Our target is an acyl-CoA thioesterase from Bacteroidia: MMKFNHSLPVQIRFNDTDPAQHVNNSVYQEYLDLGRLAYFRKVMGRTMVFNDLSLVIASIKIDFFKPVLLSDRIRVETRITTLGNKSLEMVQQVVRAGEEEPCAVGTTVLVCFDYRHQRSEVIPERWREKINRFEGAV

We start with this 87-residue minibinder: MFDYSPASLERALAESDDGELREFLAERYDGLLEVYESDEQSPEAKDLARSAIRSLYNVFMSAPFDREKARIALDDIAELQWYLDNN

I'll call binder residues "ours" or spell them out in full; other three-letter names belong to the target. Two helices make the contact. On helix 2, our Tyr29, Leu33 and Tyr36 cover a hydrophobic patch around Leu8, Leu34 and Leu37. On helix 3, our Asp47 pairs with Arg13, and our Arg50 with Asp16 and Glu30. Every structure and change in binding here is computed, not measured.

## Design 1

We change arginine 22 to threonine, alanine 26 to leucine and serine 62 to alanine. The arginine rests on Tyr115, the alanine grazes Arg46, and the serine grazes Tyr115.

These edits make the binder less potent in predicted binding. Our Leu26 reaches Arg41, Arg46 and Met48, but the pose shifts and our Leu33 loses its packing. Perhaps the added bulk displaces the helix.

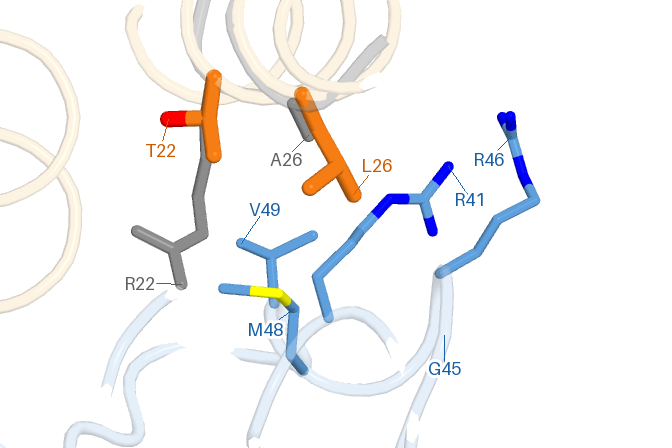
Alanine 26 to leucine and arginine 22 to threonine near Arg41, Arg46 and Val49, with the old binder overlaid on the new pose (old side chains gray, new orange, target blue). Only one of the repeated predictions is pictured each time, with dashes for its possible hydrogen bonds; the text counts only contacts that most of the models share.

## Design 2

Back at the start, we change glutamate 27 to glutamine, aspartate 47 to glutamate and phenylalanine 65 to methionine. Only the aspartate has steady partners, Gln11 and Arg13.

The modelled interface is plausibly less stable. Our Glu47 touches Arg13 but loses the hydrogen bonds and salt bridge, suggesting it is too long here.

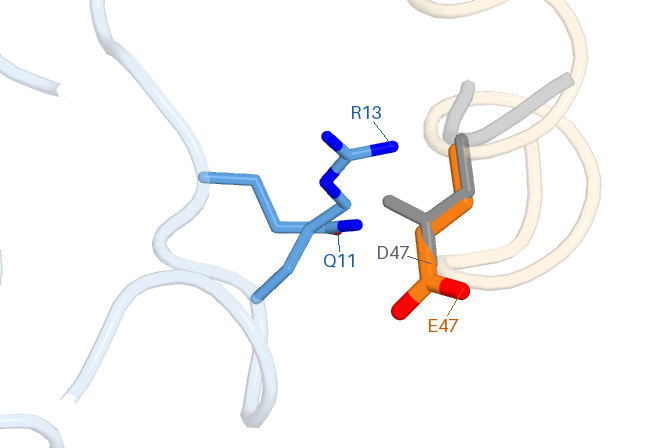
Aspartate 47 to glutamate, beside Gln11 and Arg13.

## Design 3

Next come tyrosine 29 to glutamine, aspartate 47 to serine and methionine 61 to glutamine. The tyrosine lies against Leu37 and Thr47, the aspartate holds Gln11 and Arg13, and the methionine skims Ile57.

This variant gains predicted affinity and becomes the running best. Our Gln29 hydrogen-bonds to Thr47, our Ser47 to Arg13, and our Gln61 to the strand backbone at Ile57. Any of these could contribute.

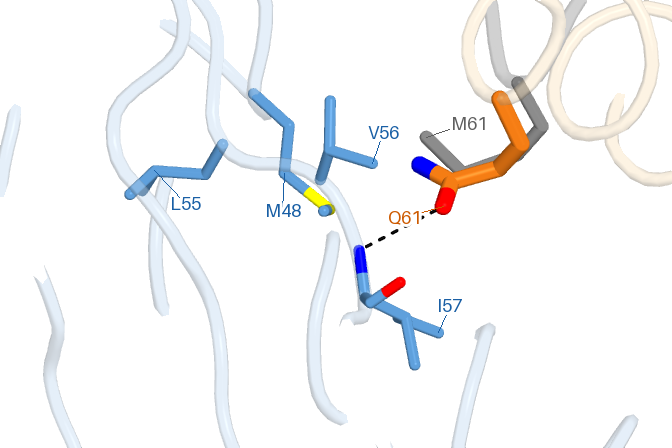
Methionine 61 to glutamine, beside Val56 and Ile57.

## Design 4

Carrying those edits forward, we try glutamate 27 to aspartate, isoleucine 53 to tyrosine and tyrosine 57 to lysine. The glutamate grazes Arg46, the isoleucine covers Leu34, and the tyrosine spans Asp33, Arg36, Leu37, Met48 and Ile57.

The predicted outcome is essentially unchanged affinity, so we keep design 3. New salt bridges, from our Asp27 to Arg46 and our Lys57 to Asp33, may offset lost packing.

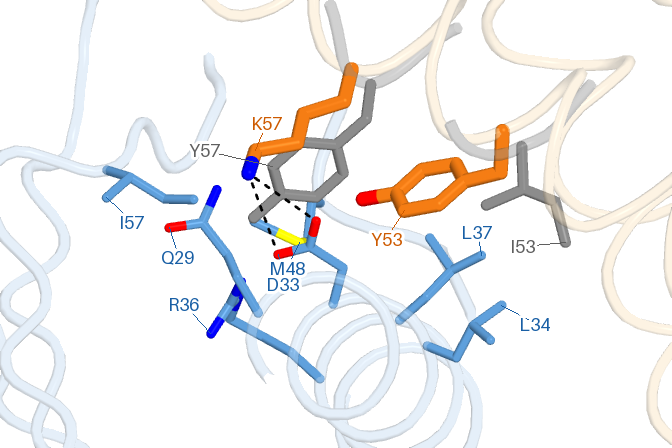
Tyrosine 57 to lysine and isoleucine 53 to tyrosine, around Asp33, Leu34 and Leu37.

## Design 5

Now take glutamate 27 to lysine, glutamine 29 to glutamate and glutamine 61 to glutamate. The first sits near Arg46; the glutamines bond to Thr47 and Ile57.

Together, these changes decrease the binder's predicted affinity. Both hydrogen bonds disappear, possibly because a carboxylate, unlike an amide, cannot donate one.

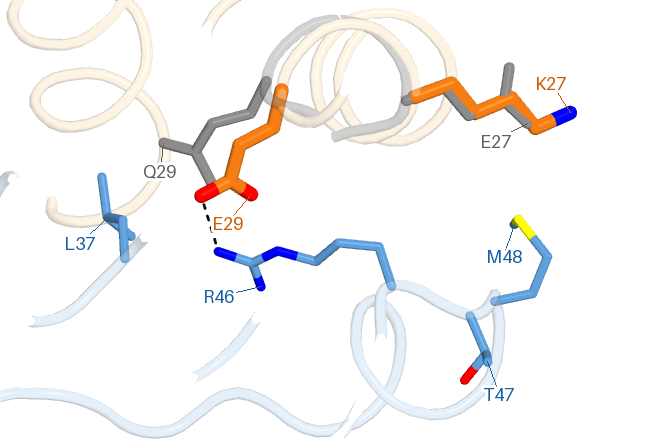
Glutamine 29 to glutamate and glutamate 27 to lysine, near Leu37, Arg46 and Thr47.

## Design 6

We change glutamate 23 to serine, aspartate 30 to tyrosine and tyrosine 36 to tryptophan. The glutamate brushes Asn51, the aspartate pairs with Arg46, and the tyrosine covers Leu34 while bonding to Gln11's backbone.

The edits render the binder far less potent in predicted binding. Both new rings find packing, but that salt bridge and backbone bond vanish. Bulk seems a poor substitute.

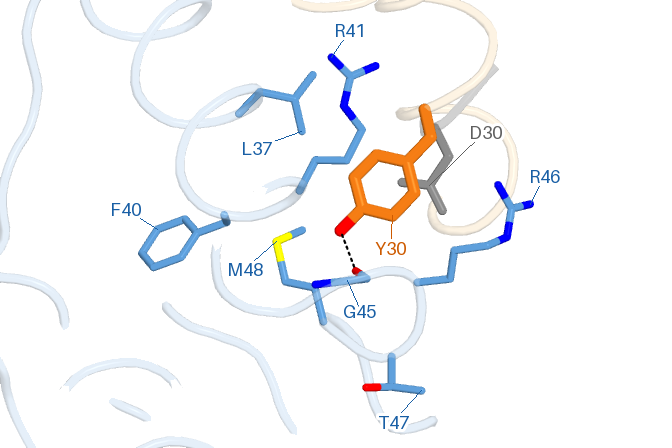
Aspartate 30 to tyrosine, among Leu37, Arg41 and Arg46.

## Design 7

Along helix 2, we try leucine 33 to proline, glutamate 34 to methionine and glutamate 37 to glutamine. The leucine nestles against Leu37, Ala38 and Arg41; the glutamates meet Arg41 and Leu8, respectively.

The modelled interface is plausibly as stable as before, and design 3 stays. Proline usually strains helices, yet here it preserves the packing. Our Gln37 still meets Leu8, and our Glu34's salt bridge looks dispensable.

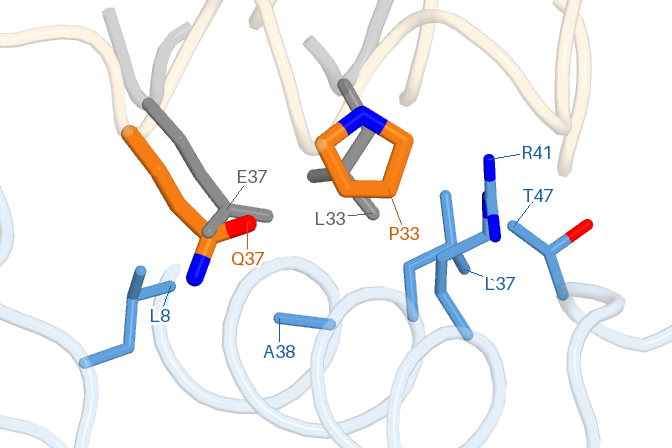
Leucine 33 to proline and glutamate 37 to glutamine, near Leu8, Leu37 and Arg41.

## Design 8

Consider leucine 33 to isoleucine, serine 47 to aspartate and glutamine 61 to lysine. These positions contact the Leu37 patch, Arg13 and the Ile57 strand, respectively.

The variant loses predicted affinity. Salt bridges form to Arg13 and Asp33, but our Ile33 misses Ala38 and our Lys61 misses Val56. Fit may matter more than added charge pairs.

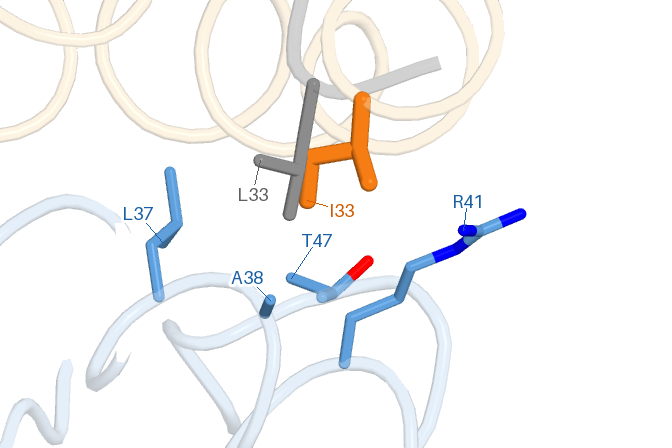
Leucine 33 to isoleucine, beside Leu37, Ala38 and Arg41.

## Design 9

Here we have tyrosine 36 to phenylalanine, arginine 50 to lysine and phenylalanine 65 to valine. The tyrosine bonds to Gln11, the arginine bridges Asp16 and Glu30, and the phenylalanine, in a loop, meets Tyr115.

The predicted outcome is a large loss of affinity. Our Phe36 lacks the bonding hydroxyl, our Lys50 keeps Asp16 but drops Glu30, and our Val65 has no steady partner. Each could share the blame.

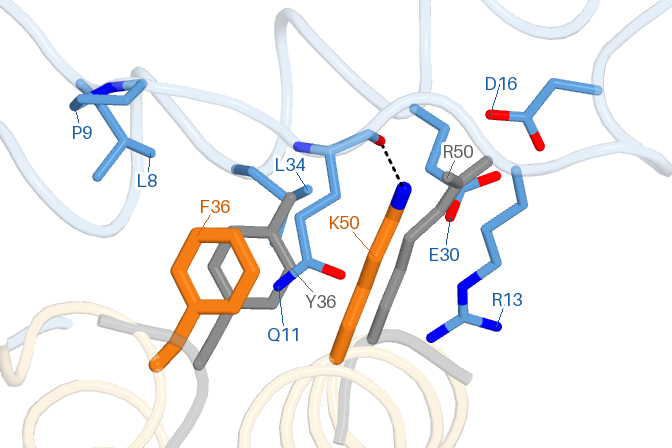
Arginine 50 to lysine and tyrosine 36 to phenylalanine, near Gln11, Asp16 and Glu30.

## Design 10

We try arginine 54 to histidine, glutamine 61 to methionine and proline 64 to phenylalanine. The arginine pairs with Glu30, the glutamine bonds to Ile57, and the proline skims Tyr115 and Gln118.

These changes lower the binder's expected affinity. Our His54 trades a salt bridge for a hydrogen bond to Asp33, while our Met61 can bond to Ile57 only through its backbone. Both trades may weaken polar anchoring.

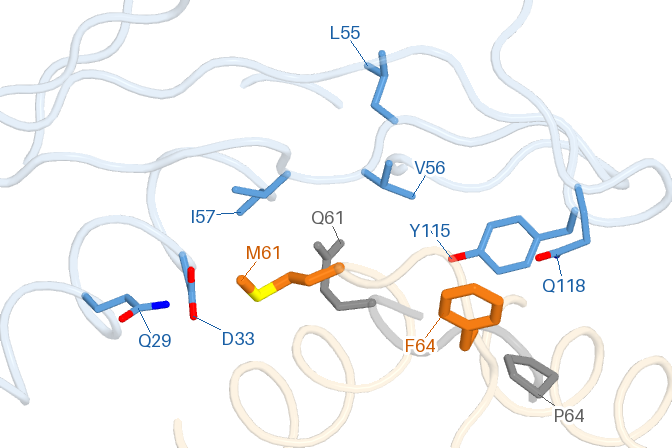
Glutamine 61 to methionine and proline 64 to phenylalanine, near Ile57, Tyr115 and Gln118.

## Design 11

Next are glutamate 37 to tyrosine, arginine 54 to leucine and tyrosine 57 to valine. The originals touch Leu8, Glu30 and the surface around Asp33, respectively.

Predicted binding is neither more nor less potent, so design 3 remains. Our Leu54 lies against Glu30 and Leu34, and our Val57 keeps Asp33 and Leu37. Hydrophobic packing may compensate for the missing polar contacts.

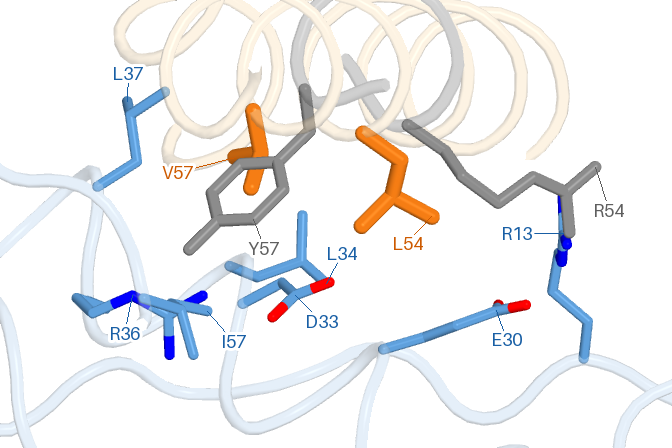
Tyrosine 57 to valine and arginine 54 to leucine, near Glu30, Asp33 and Leu37.

## Design 12

We change leucine 33 to phenylalanine, tyrosine 36 to glutamine and tyrosine 57 to serine. All three originals cover the target helix carrying Leu34 and Leu37.

The modelled interface is plausibly much less stable. Our Phe33 adds Leu8, but our Gln36 leaves Gln11 and Leu34 for Pro9's backbone, and our Ser57 hardly reaches the target. Uncovering that helix is a likely cost.

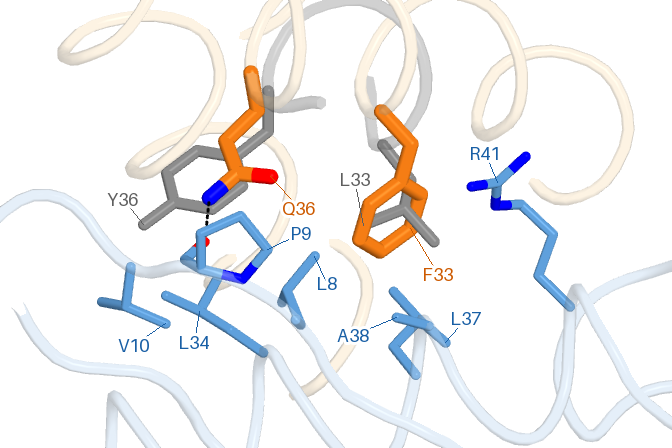
Leucine 33 to phenylalanine and tyrosine 36 to glutamine, near Pro9, Leu34 and Leu37.

## Design 13

Now come tyrosine 36 to lysine, glutamine 61 to leucine and alanine 63 to threonine. The first two bond to the target's backbone; the alanine touches Phe113.

This variant shows a large predicted loss of affinity. Its placement is too uncertain for contacts to explain why.

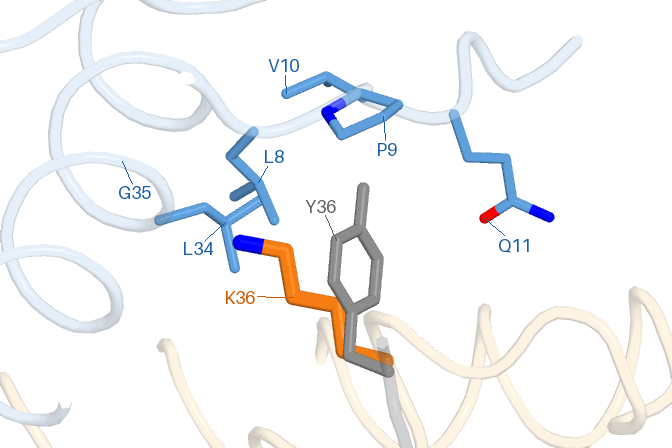
Tyrosine 36 to lysine, overlaid on the earlier pose near Gln11 and Leu34.

## Design 14

Take leucine 33 to glutamate, serine 47 to alanine and leucine 48 to arginine. Our Leu33 covers Leu37, Ala38 and Arg41, our Ser47 bonds to Arg13, and our Leu48 has no steady partner.

The predicted outcome is a steep drop in affinity. Our Glu33 pairs with Arg41 but abandons Leu37 and Ala38, and our Ala47 releases Arg13. Charge probably suits that hydrophobic patch poorly.

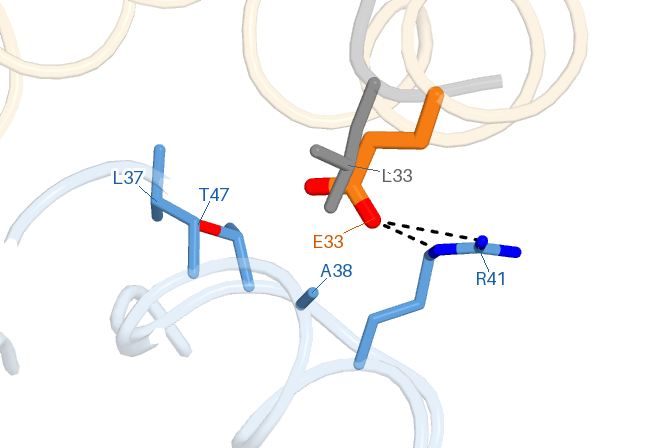
Leucine 33 to glutamate, beside Leu37, Ala38 and Arg41.

## Design 15

We try glutamine 29 to isoleucine, serine 47 to alanine and serine 51 to arginine. The glutamine hydrogen-bonds to Thr47, and both serines to Arg13.

These changes leave the binder's predicted affinity about the same, and design 3 stays. Those bonds disappear, so they seem individually replaceable; new backbone bonds from our Phe60 and Ser62 to the target's Tyr115 may compensate.

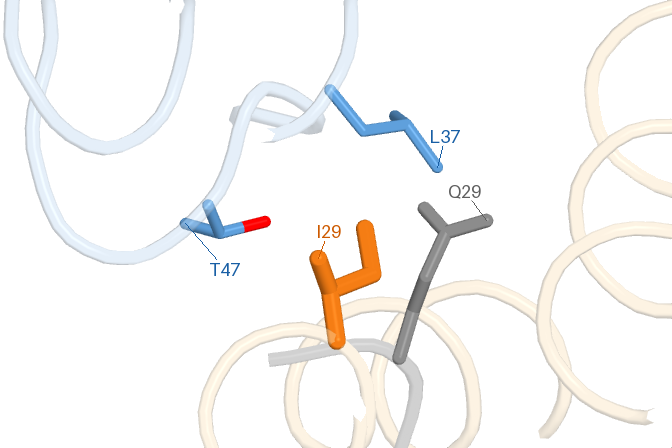
Glutamine 29 to isoleucine, beside Leu37 and Thr47.

## Design 16

We change tyrosine 4 to phenylalanine, serine 51 to aspartate and tyrosine 57 to leucine. Our Tyr4 has no steady contact, our Ser51 bonds to Arg13, and our Tyr57 stretches from Asp33 to Ile57.

The edits render the binder more potent in predicted binding, giving a new running best. Our Asp51 forms a salt bridge with Arg13, despite nearby Glu30. Our Leu57 keeps only Asp33, while our Ile53 gains Leu37. The charge pair and repacking may both help.

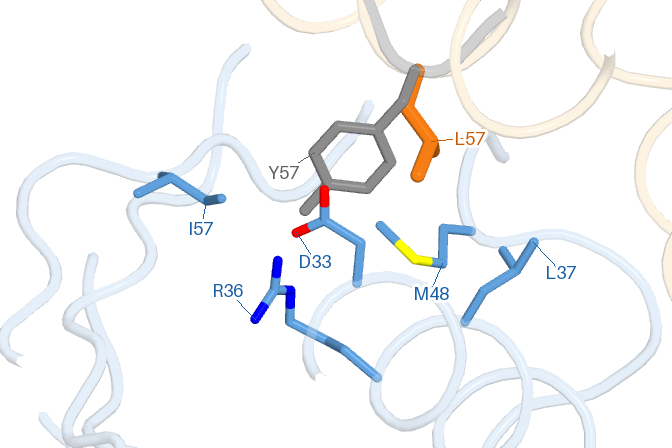
Tyrosine 57 to leucine, near Asp33, Arg36 and Leu37.

## What this target wants

The best overall is design 16, which includes design 3's edits and is predicted to bind better than the start: MFDFSPASLERALAESDDGELREFLAERQDGLLEVYESDEQSPEAKSLARDAIRSLLNVFQSAPFDREKARIALDDIAELQWYLDNN

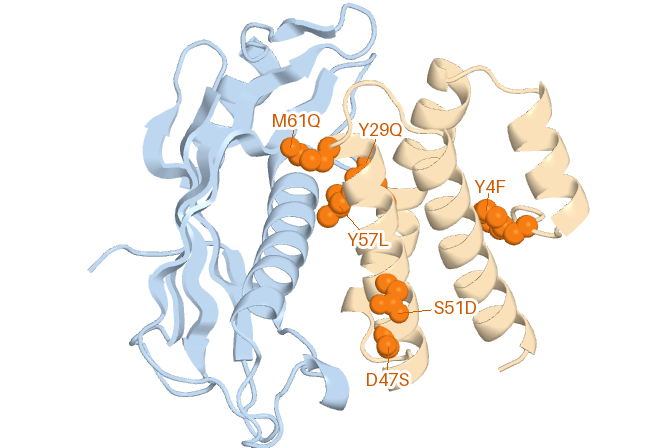
The final complex, target pale blue and binder pale orange, with side chains changed from the start as orange spheres.

Because the edits come in groups, our lessons about single positions are inferences. On helix 2, the predictions favor tyrosine at 36, its ring on Leu34 and its hydroxyl on Gln11's backbone; every design replacing it fares far worse. They also favor a compact nonpolar residue at 33 that covers both Leu37 and Ala38, and aspartate at 30, facing Arg41 and Arg46.

On helix 3, they favor arginine at 50 to span Asp16 and Glu30, a small residue at 47 and aspartate at 51 beside Arg13, and glutamine at 61 to bond with Ile57's backbone. Positions 37 and 57 look more forgiving.

The predictions discourage bulk at 26 and 30, charge at 33 and 61, and giving up close packing or backbone hydrogen bonds just to gain another salt bridge.